A lone phenylalanine, set in a loop, was the most distinctive residue of the site on the target, a DUF4258 domain-containing protein from Chromatiaceae. The binder was a 120-residue nanobody, and residues are numbered sequentially along each chain. All structures and binding outcomes described here came from computation, not from experiment.

Target sequence: MSSHAEEEMLDDNLERKDIENAILKGKIDKKMAHDERGTRYRIEGPVRDGRLIHVICRFRENSNLIIITVYAL

Starting nanobody: QVQLVETGGGLVQAGGSLRLSCAASGNISGIAIMGWFRQAPGKQRELVAAIFAGGNTYYADSVKGRFTISRDNTKGSVYLQMNSLKPEDTAVYYCAALRFSESSGFRDYWGRGTQVTVSS

Predicted structure:
Amino acid sequence: MSSHAEEEMLDDNLERKDIENAILKGKIDKKMAHDERGTRYRIEGPVRDGRLIHVICRFRENSNLIIITVYAL
Amino acid sequence: QVQLVETGGGLVQAGGSLRLSCAASGNISGIAIMGWFRQAPGKQRELVAAIFAGGNTYYADSVKGRFTISRDNTKGSVYLQMNSLKPEDTAVYYCAALRFSESSGFRDYWGRGTQVTVSS
């Protein structure tokens, strides 16, 4: 997870378990094309306090998922 | 550690069908997403279909209505039913899984891939 995403989590009062819950119960609702680093995807999912959040991420070969941005709706 | 092994690839004529299988083994608890990527010669790897632990699915526009992803949560297996195949579907298909880990965050796991070739 990027340091930018961690700062956004603090600003929106989100914990890692919120991100996990949003991914588990979520869906990909947007695909954003990108040429050299791979396609970015938006996951929309619920967190425990009832908010919906967006998780912007990329999938990488043989490495951790890269979470670029997280924000509450 | 998760190991993913794809089977079911092969050569098929346009209009035909194939069913890909991906067996997951090792520490399969905490897998949140499983899915299929493909890479054709000269193209970037693209997400074809994904299934979330909560049951929601995603399909690339190019395969909607033709491909169906399903998951057996008890076995950690994922399947891709590919119908109405076109030459454009020719690619190496990779199974992938996203797993939560308490110590290391979200980890991607990938299979070695299986070739799908659709002839006209």
């Amino acid at each position: 997870m990027s340091s930018h995403a961690e700062e956004e989590m603090l600003d929106d009062n989100l914990e890692r378990k919120d991100i996990e819950n949003a991914i588990l119960k979520g869906k990909i609702d947007k695909k954003m094309a990108h040429d050299e680093r791979g396609t970015r995807y938006r996951i929309e999912g619920p967190v425990r306090d009832g908010r919906l959040i967006h998780v912007i991420c990329r999938f990488r070969e043989n490495s951790n998922l890269i979470i670029i941005t997280v924000y509450a709706l | 550690q998760v190991q993913l092994v794809e089977t079911g690839g092969g050569l098929v004529q346009a209009g035909g069908s194939l069913r890909l299988s991906c067996a997951a083994s090792g520490n399969i608890s905490g897998i949140a997403i499983m899915g299929w990527f493909r890479q054709a010669p000269g193209k970037q790897r693209e997400l074809v279909a994904a299934i979330f632990a909560g049951g929601n699915t995603y399909y690339a526009d190019s395969v909607k209505g033709r491909f169906t992803i399903s998951r057996d949560n008890t076995k950690g297996s994922v399947y891709l039913q590919m119908n109405s195949l076109k030459p454009e579907d020719t690619a190496v298909y990779y199974c992938a899984a996203l797993r939560f880990s308490e110590s290391s965050g979200f980890r991607d796991y990938w299979g070695r891939g299986t070739q799908v070739t659709v002839s006209s």

In the starting model, the nanobody's framework residue F37 rested against that phenylalanine, target F59, while binder R45 formed a salt bridge with target E61. Of the three binding loops, CDR1 met target helix residues I23 and L24, and CDR2 covered the stretch from L24 to I28, together with Y41 and I43. CDR3 reached from the helix to the target loop bearing S63 and L65. All swaps were made in the nanobody, each trial building on the running best.

## Trial 1: F52L, Y58W, R107Y

Under F52L, Y58W and R107Y, predicted affinity fell sharply. Binder F52 had lain against target G26, K27, I28 and I43, and binder Y58 against I28 and Y41, whereas R107 only grazed target N64. The variant could not be placed reliably, possibly because the aromatic pair had been reshaped. The starting design remained the running best.

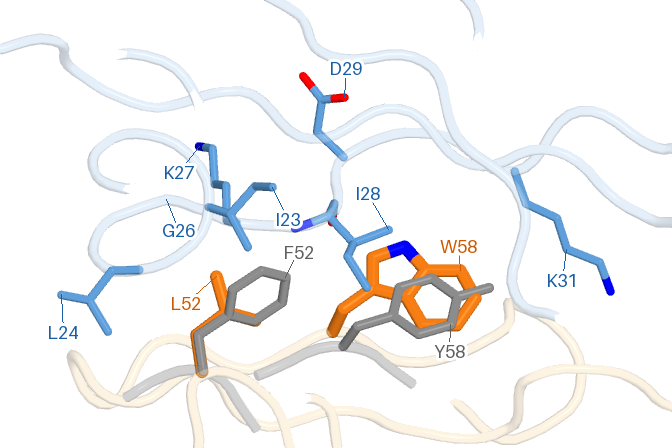
F52L and Y58W near target G26, K27 and I28, with old side chains in gray, new ones in orange and target residues in blue. The close-ups each come from a single predicted structure, whose polar contacts are dashed; the text follows the consensus of the predictions, so the two can differ.

## Trial 2: D108G

The D108G variant was predicted to gain affinity and became the running best. Binder D108 had shared a backbone hydrogen bond with target S63, while glycine only skimmed S63 and N64. The contacts therefore did not explain the gain, although shedding a charge or freeing the backbone may have helped.

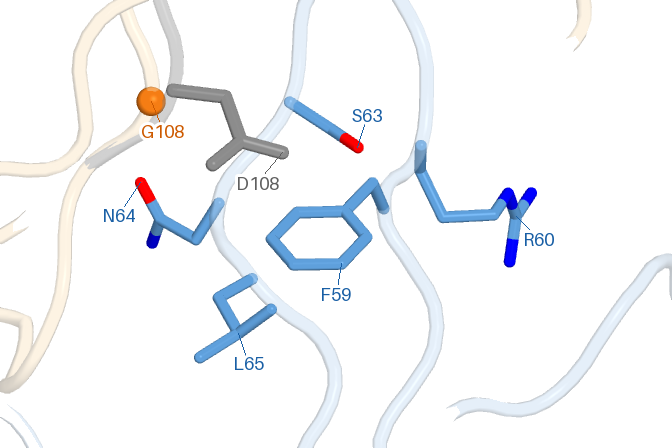
D108G beside target S63, N64 and L65.

## Trial 3: R107K

Modelled binding after R107K was, tentatively, unchanged. Lysine lay against target N64 as arginine had, suggesting that either long, positively charged side chain could serve there. The swap was not kept.

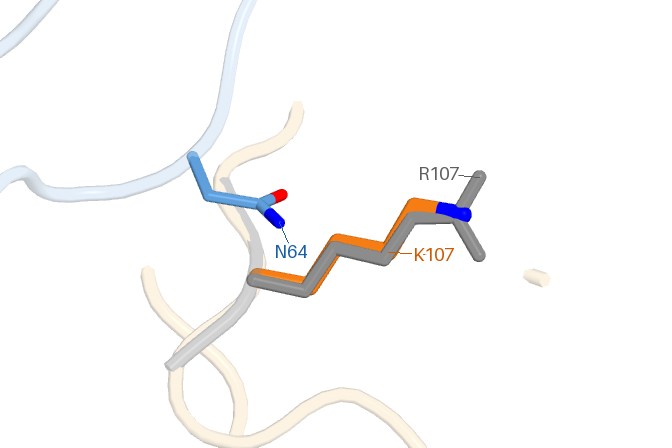
R107K beside target N64.

## Trial 4: G54S, N56Y, R107S

In the G54S, N56Y and R107S variant, the computed interaction was greatly weakened. Binder positions 54 and 56 lost their hydrogen bonds to the backbone of target L24 and G26, respectively, and S107 no longer reached target N64. Elsewhere, binder I33 left target I23, and binder F106 lost target I19 and its backbone bond to L65. The spread of losses suggested a shifted nanobody, and the swaps were dropped.

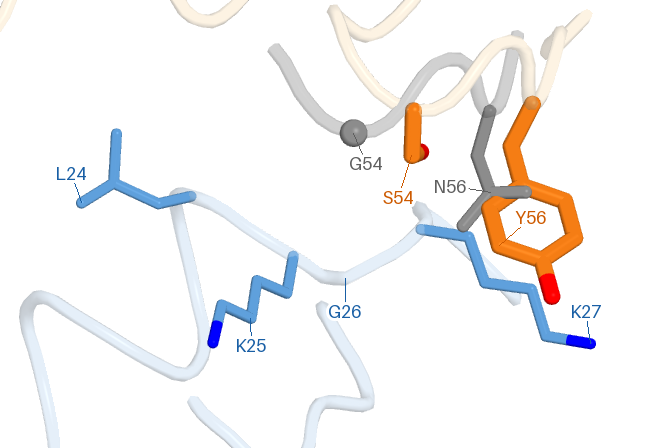
N56Y and G54S near target L24, K25, G26 and K27.

## Trial 5: G54D, Y58W, S101K

The G54D, Y58W and S101K mutant was expected to bind far less avidly than the running best. Binder W58 kept target I28 and Y41 and added K31, but D54 lost the backbone bond to target L24, and K101 the bond to target R16. Binder N56 and F106 also lost some packing. Position 54 may need glycine's backbone freedom, though it was never changed alone.

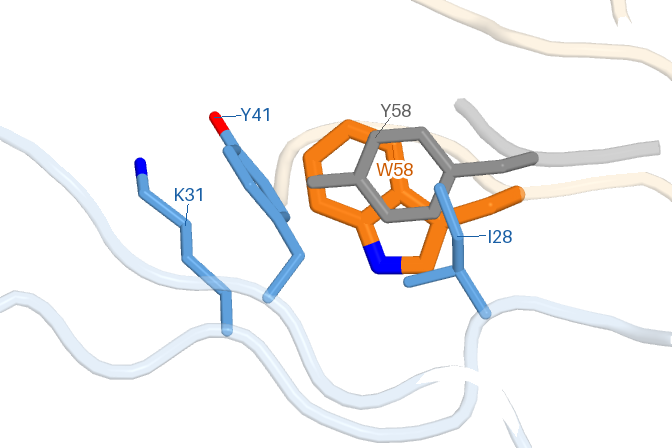
Y58W with target I28, K31 and Y41.

## Trial 6: E102Y, F106L, G108D

Under E102Y, F106L and G108D, predicted affinity moved downward. Binder F106 had nestled among target I19, E20, I23, L65 and I67; leucine reached only L65 and lacked the backbone bond to it. Binder Y102 lost a backbone bond to target R16, and binder Y58 left target Y41. D108 touched target N64 and bonded to the L65 backbone, yet it reversed an earlier favorable swap, so the smaller leucine was probably not the only cause.

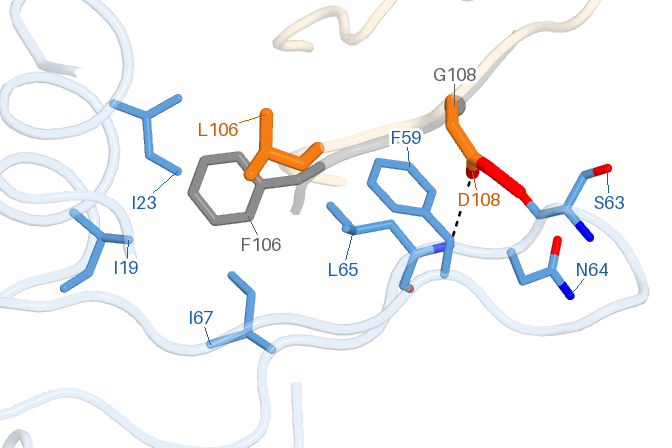
F106L and G108D near target I19, I23, N64, L65 and I67.

## Trial 7: I33D, S104H

The I33D and S104H variant was predicted to lose much of its affinity. Binder I33 had rested on target I23, which aspartate scarcely reached, while position 104 stayed peripheral. New contacts appeared elsewhere, but binder A32, N56 and F106 lost packing with target L24, G26 and I19, respectively. A charge beside the helix's nonpolar face was the likelier cause.

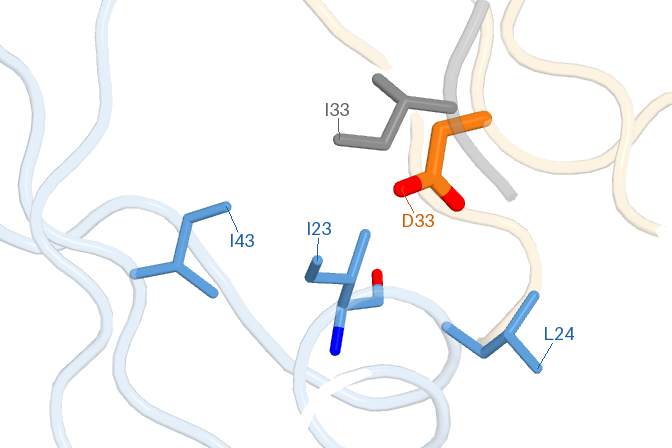
I33D near target I23, L24 and I43.

## Trial 8: Y58F, G105W, F106K

Modelled binding after Y58F, G105W and F106K was greatly reduced, and no dependable arrangement emerged. The swaps removed a hydroxyl near target I28 and Y41, added bulk where glycine had bonded to target R16, and introduced a charge at the largely hydrophobic patch around target I23 and L65. Lysine seemed the poorest chemical match, but its effect was not isolated.

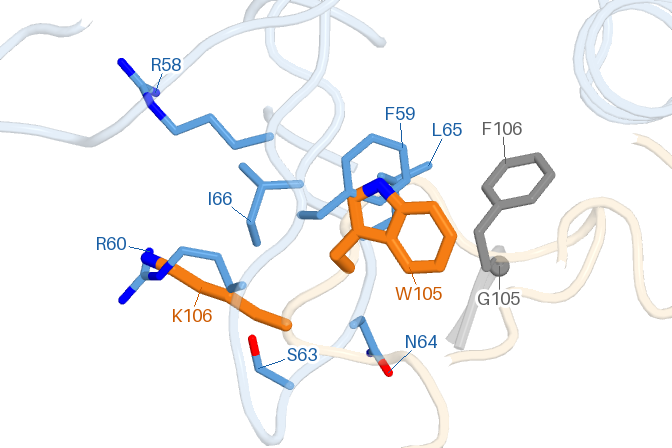
F106K and G105W, laid onto the earlier design's pose, near target F59, N64 and L65.

## Trial 9: N56D

In the N56D variant, the computed interaction was weakened. Aspartate stayed against target K27 but lost asparagine's packing and hydrogen bond with target G26. An amide can donate a hydrogen bond to a backbone carbonyl, whereas a carboxylate of nearly the same shape cannot, which probably accounted for the loss.

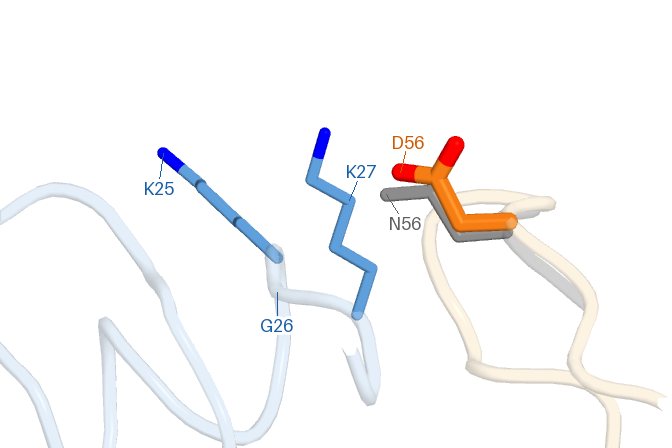
N56D beside target K25, G26 and K27.

## Trial 10: G105S

The G105S mutant was expected to bind about as well as the running best. Serine kept the backbone bond to target R16 and added packing and a hydrogen bond with target N64, while binder F106 gained contact with R16. These additions brought no clear benefit, perhaps because exposed polar groups bond as readily to water. The swap was not kept.

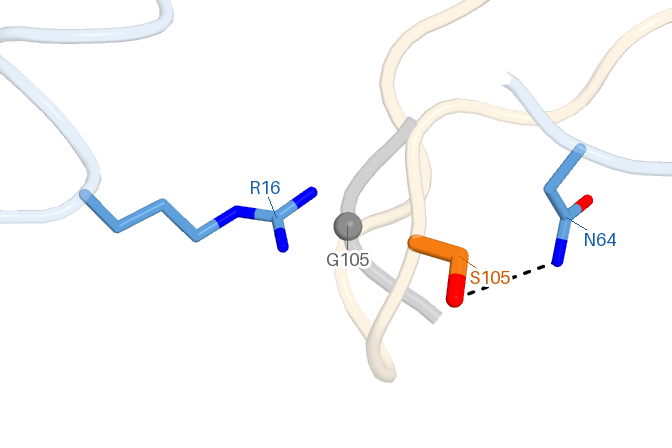
G105S with target R16 and N64.

## Trial 11: F52Y, Y58D, S104R

Under F52Y, Y58D and S104R, predicted affinity dropped steeply, and the model found no trustworthy placement. Binder S104 had only brushed target N64, whereas F52 and Y58 had both covered target I28. Adding a hydroxyl to one ring and replacing the other with an acid plausibly spoiled that cover. The running best still carried only D108G.

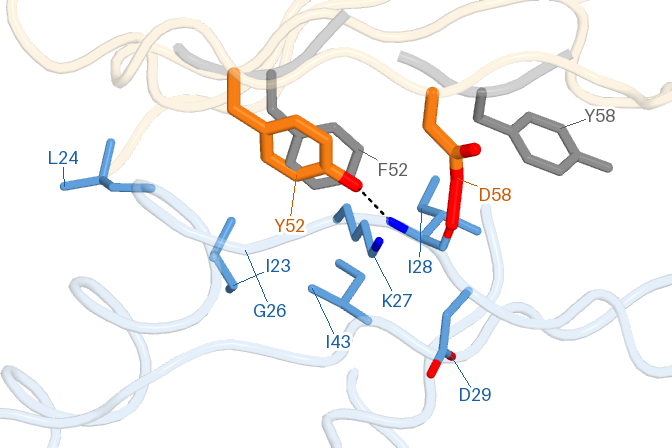
F52Y and Y58D near target G26, K27, I28 and I43.

## Trial 12: A53W, F100R, G108T

The A53W, F100R and G108T variant was predicted to gain affinity and became the running best. Binder A53 had hardly reached target L24, but tryptophan lay across L24 and K25. Binder R100 gave up target I23 while keeping E20 and L24, placing a positive charge near an acid. T108 formed hydrogen bonds with the backbone of target S63, and binder F106 lost target I19 and I67. Broader coverage of the helix may have helped, but no single swap could be credited.

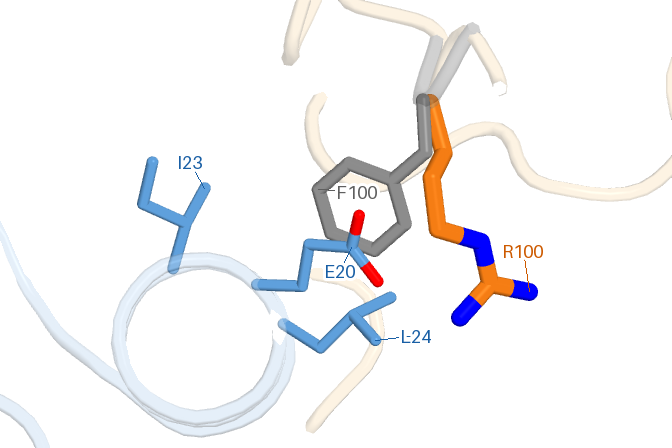
F100R beside target E20, I23 and L24.

## Trial 13: R100F, T108D

Modelled binding after R100F and T108D was, tentatively, reduced. Binder F100 regained target I23, F106 regained target I19 and I67, and D108 bonded to the backbone of target N64 and L65 instead of S63. However, binder W53 left target K25, and binder S104 lost a bond to N64. With W53 present, the arginine and threonine pair was thus favored over the original pair, and it was retained.

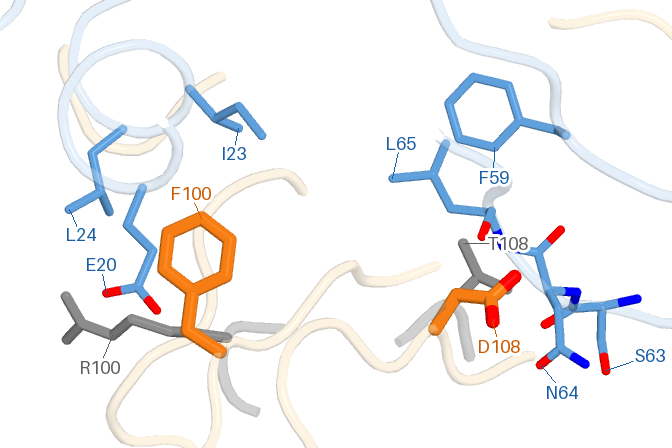
T108D and R100F near target E20, I23, L24, S63 and N64.

## Trial 14: Y58E, T108D

In the Y58E and T108D variant, the computed interaction was severely weakened, leaving no credible docked structure. Acids replaced both the ring against target I28 and Y41 and the threonine bonded to target S63. Glutamate probably could not supply the ring's nonpolar surface, though aspartate may have contributed to the loss.

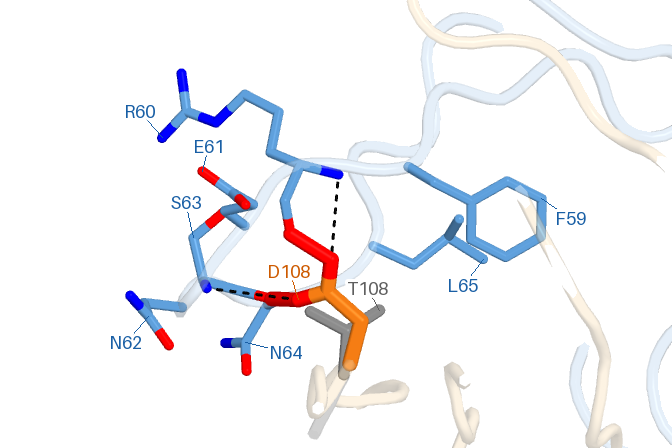
T108D near the target loop from F59 to L65.

## Trial 15: F52W, Y58D, R100V

The F52W, Y58D and R100V mutant was expected to bind far less avidly than the running best. Its position was too uncertain to assign new contacts. The swaps enlarged one ring beside target I28, exchanged the other for an acid, and shortened the side chain facing target E20 and L24. Any of these could have been costly.

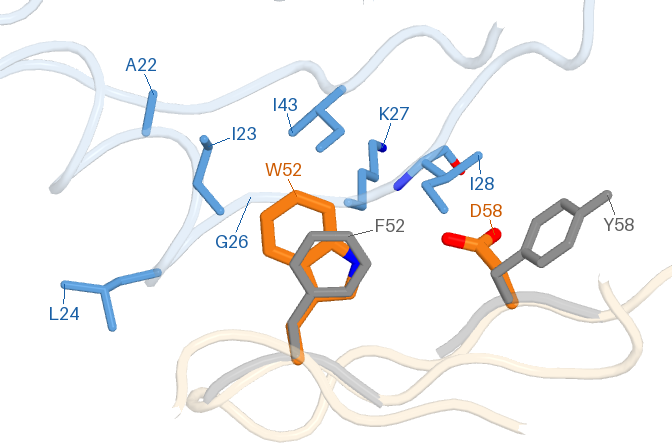
F52W and Y58D, laid onto the earlier design's pose, near target G26, K27, I28 and I43.

## Trial 16: I33V, F52V

Under I33V and F52V, predicted affinity fell a long way. Binder V33 only grazed target I23, and V52 lost the ring's packing against target G26, K27, I28 and I43. Binder W53 and N56 also lost packing, and a new salt bridge from binder E46 to target K31 did not compensate. Since valine is also nonpolar, size and shape appeared to matter at one or both positions.

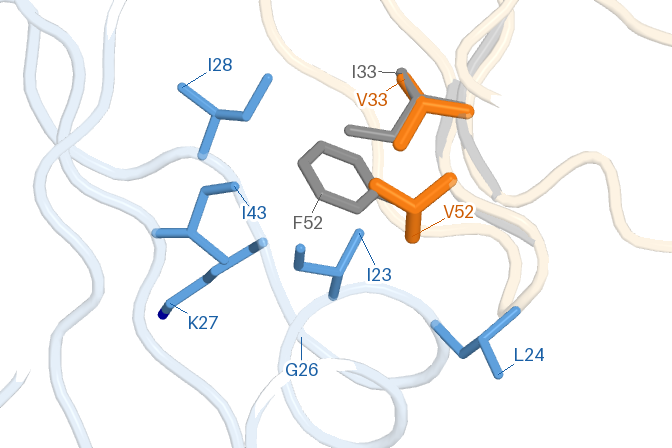
F52V and I33V near target I23, G26, I28 and I43.

## Trial 17: L98F, T108G

The L98F and T108G variant was predicted to gain affinity, and both swaps were kept. Binder L98 had touched only target L65, whereas phenylalanine also reached F59 and N64, and binder I33 and L47 now met F59 too. G108 traded the bonds to target S63 for a backbone bond to N64. Binder W110 moved its hydrogen bond from target R60 to S63, and binder S104 lost its bond to N64. A fuller nonpolar cluster around F59 was a plausible cause, although glycine may have shared in the gain.

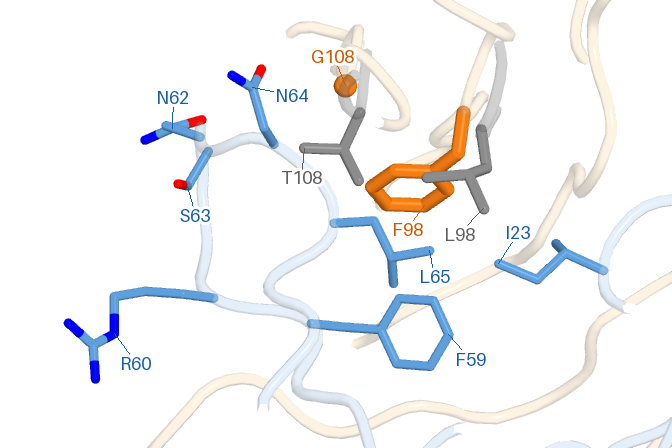
L98F and T108G near target F59, S63, N64 and L65.

## What the predictions favored

The best design overall came from trial 17. It differed from the start by A53W, L98F, F100R and D108G, and was predicted to bind far better, with a confidently modelled interface.

Final nanobody: QVQLVETGGGLVQAGGSLRLSCAASGNISGIAIMGWFRQAPGKQRELVAAIFWGGNTYYADSVKGRFTISRDNTKGSVYLQMNSLKPEDTAVYYCAAFRRSESSGFRGYWGRGTQVTVSS

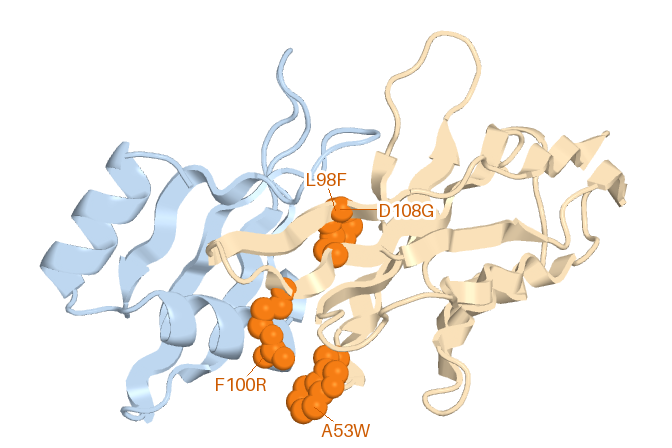
The whole final complex, with the target in pale blue, the binder in pale orange and side chains that differ from the start as orange spheres.

The predictions favored large nonpolar side chains across the site: binder F52 and Y58 over target I28, binder I33 and F106 against target I23, and binder F98 between target F59 and L65. Along the helix, they favored a broad ring at binder position 53 and arginine at 100, near target E20. Because these positions changed only in combination, each individual preference remained an inference. The framework added packing from F37 and L47 against target F59 and a salt bridge from R45 to target E61, none of which was tested by a swap.

Single swaps gave firmer guidance, favoring asparagine over aspartate at binder position 56, probably as a donor to the target G26 backbone, and glycine over aspartate at 108. Serine at 105 and lysine at 107 were tolerated. The combined swaps argued against acids at 33 and 58, a smaller or charged residue at 106, any side chain at 54, and reshaping the ring at 52.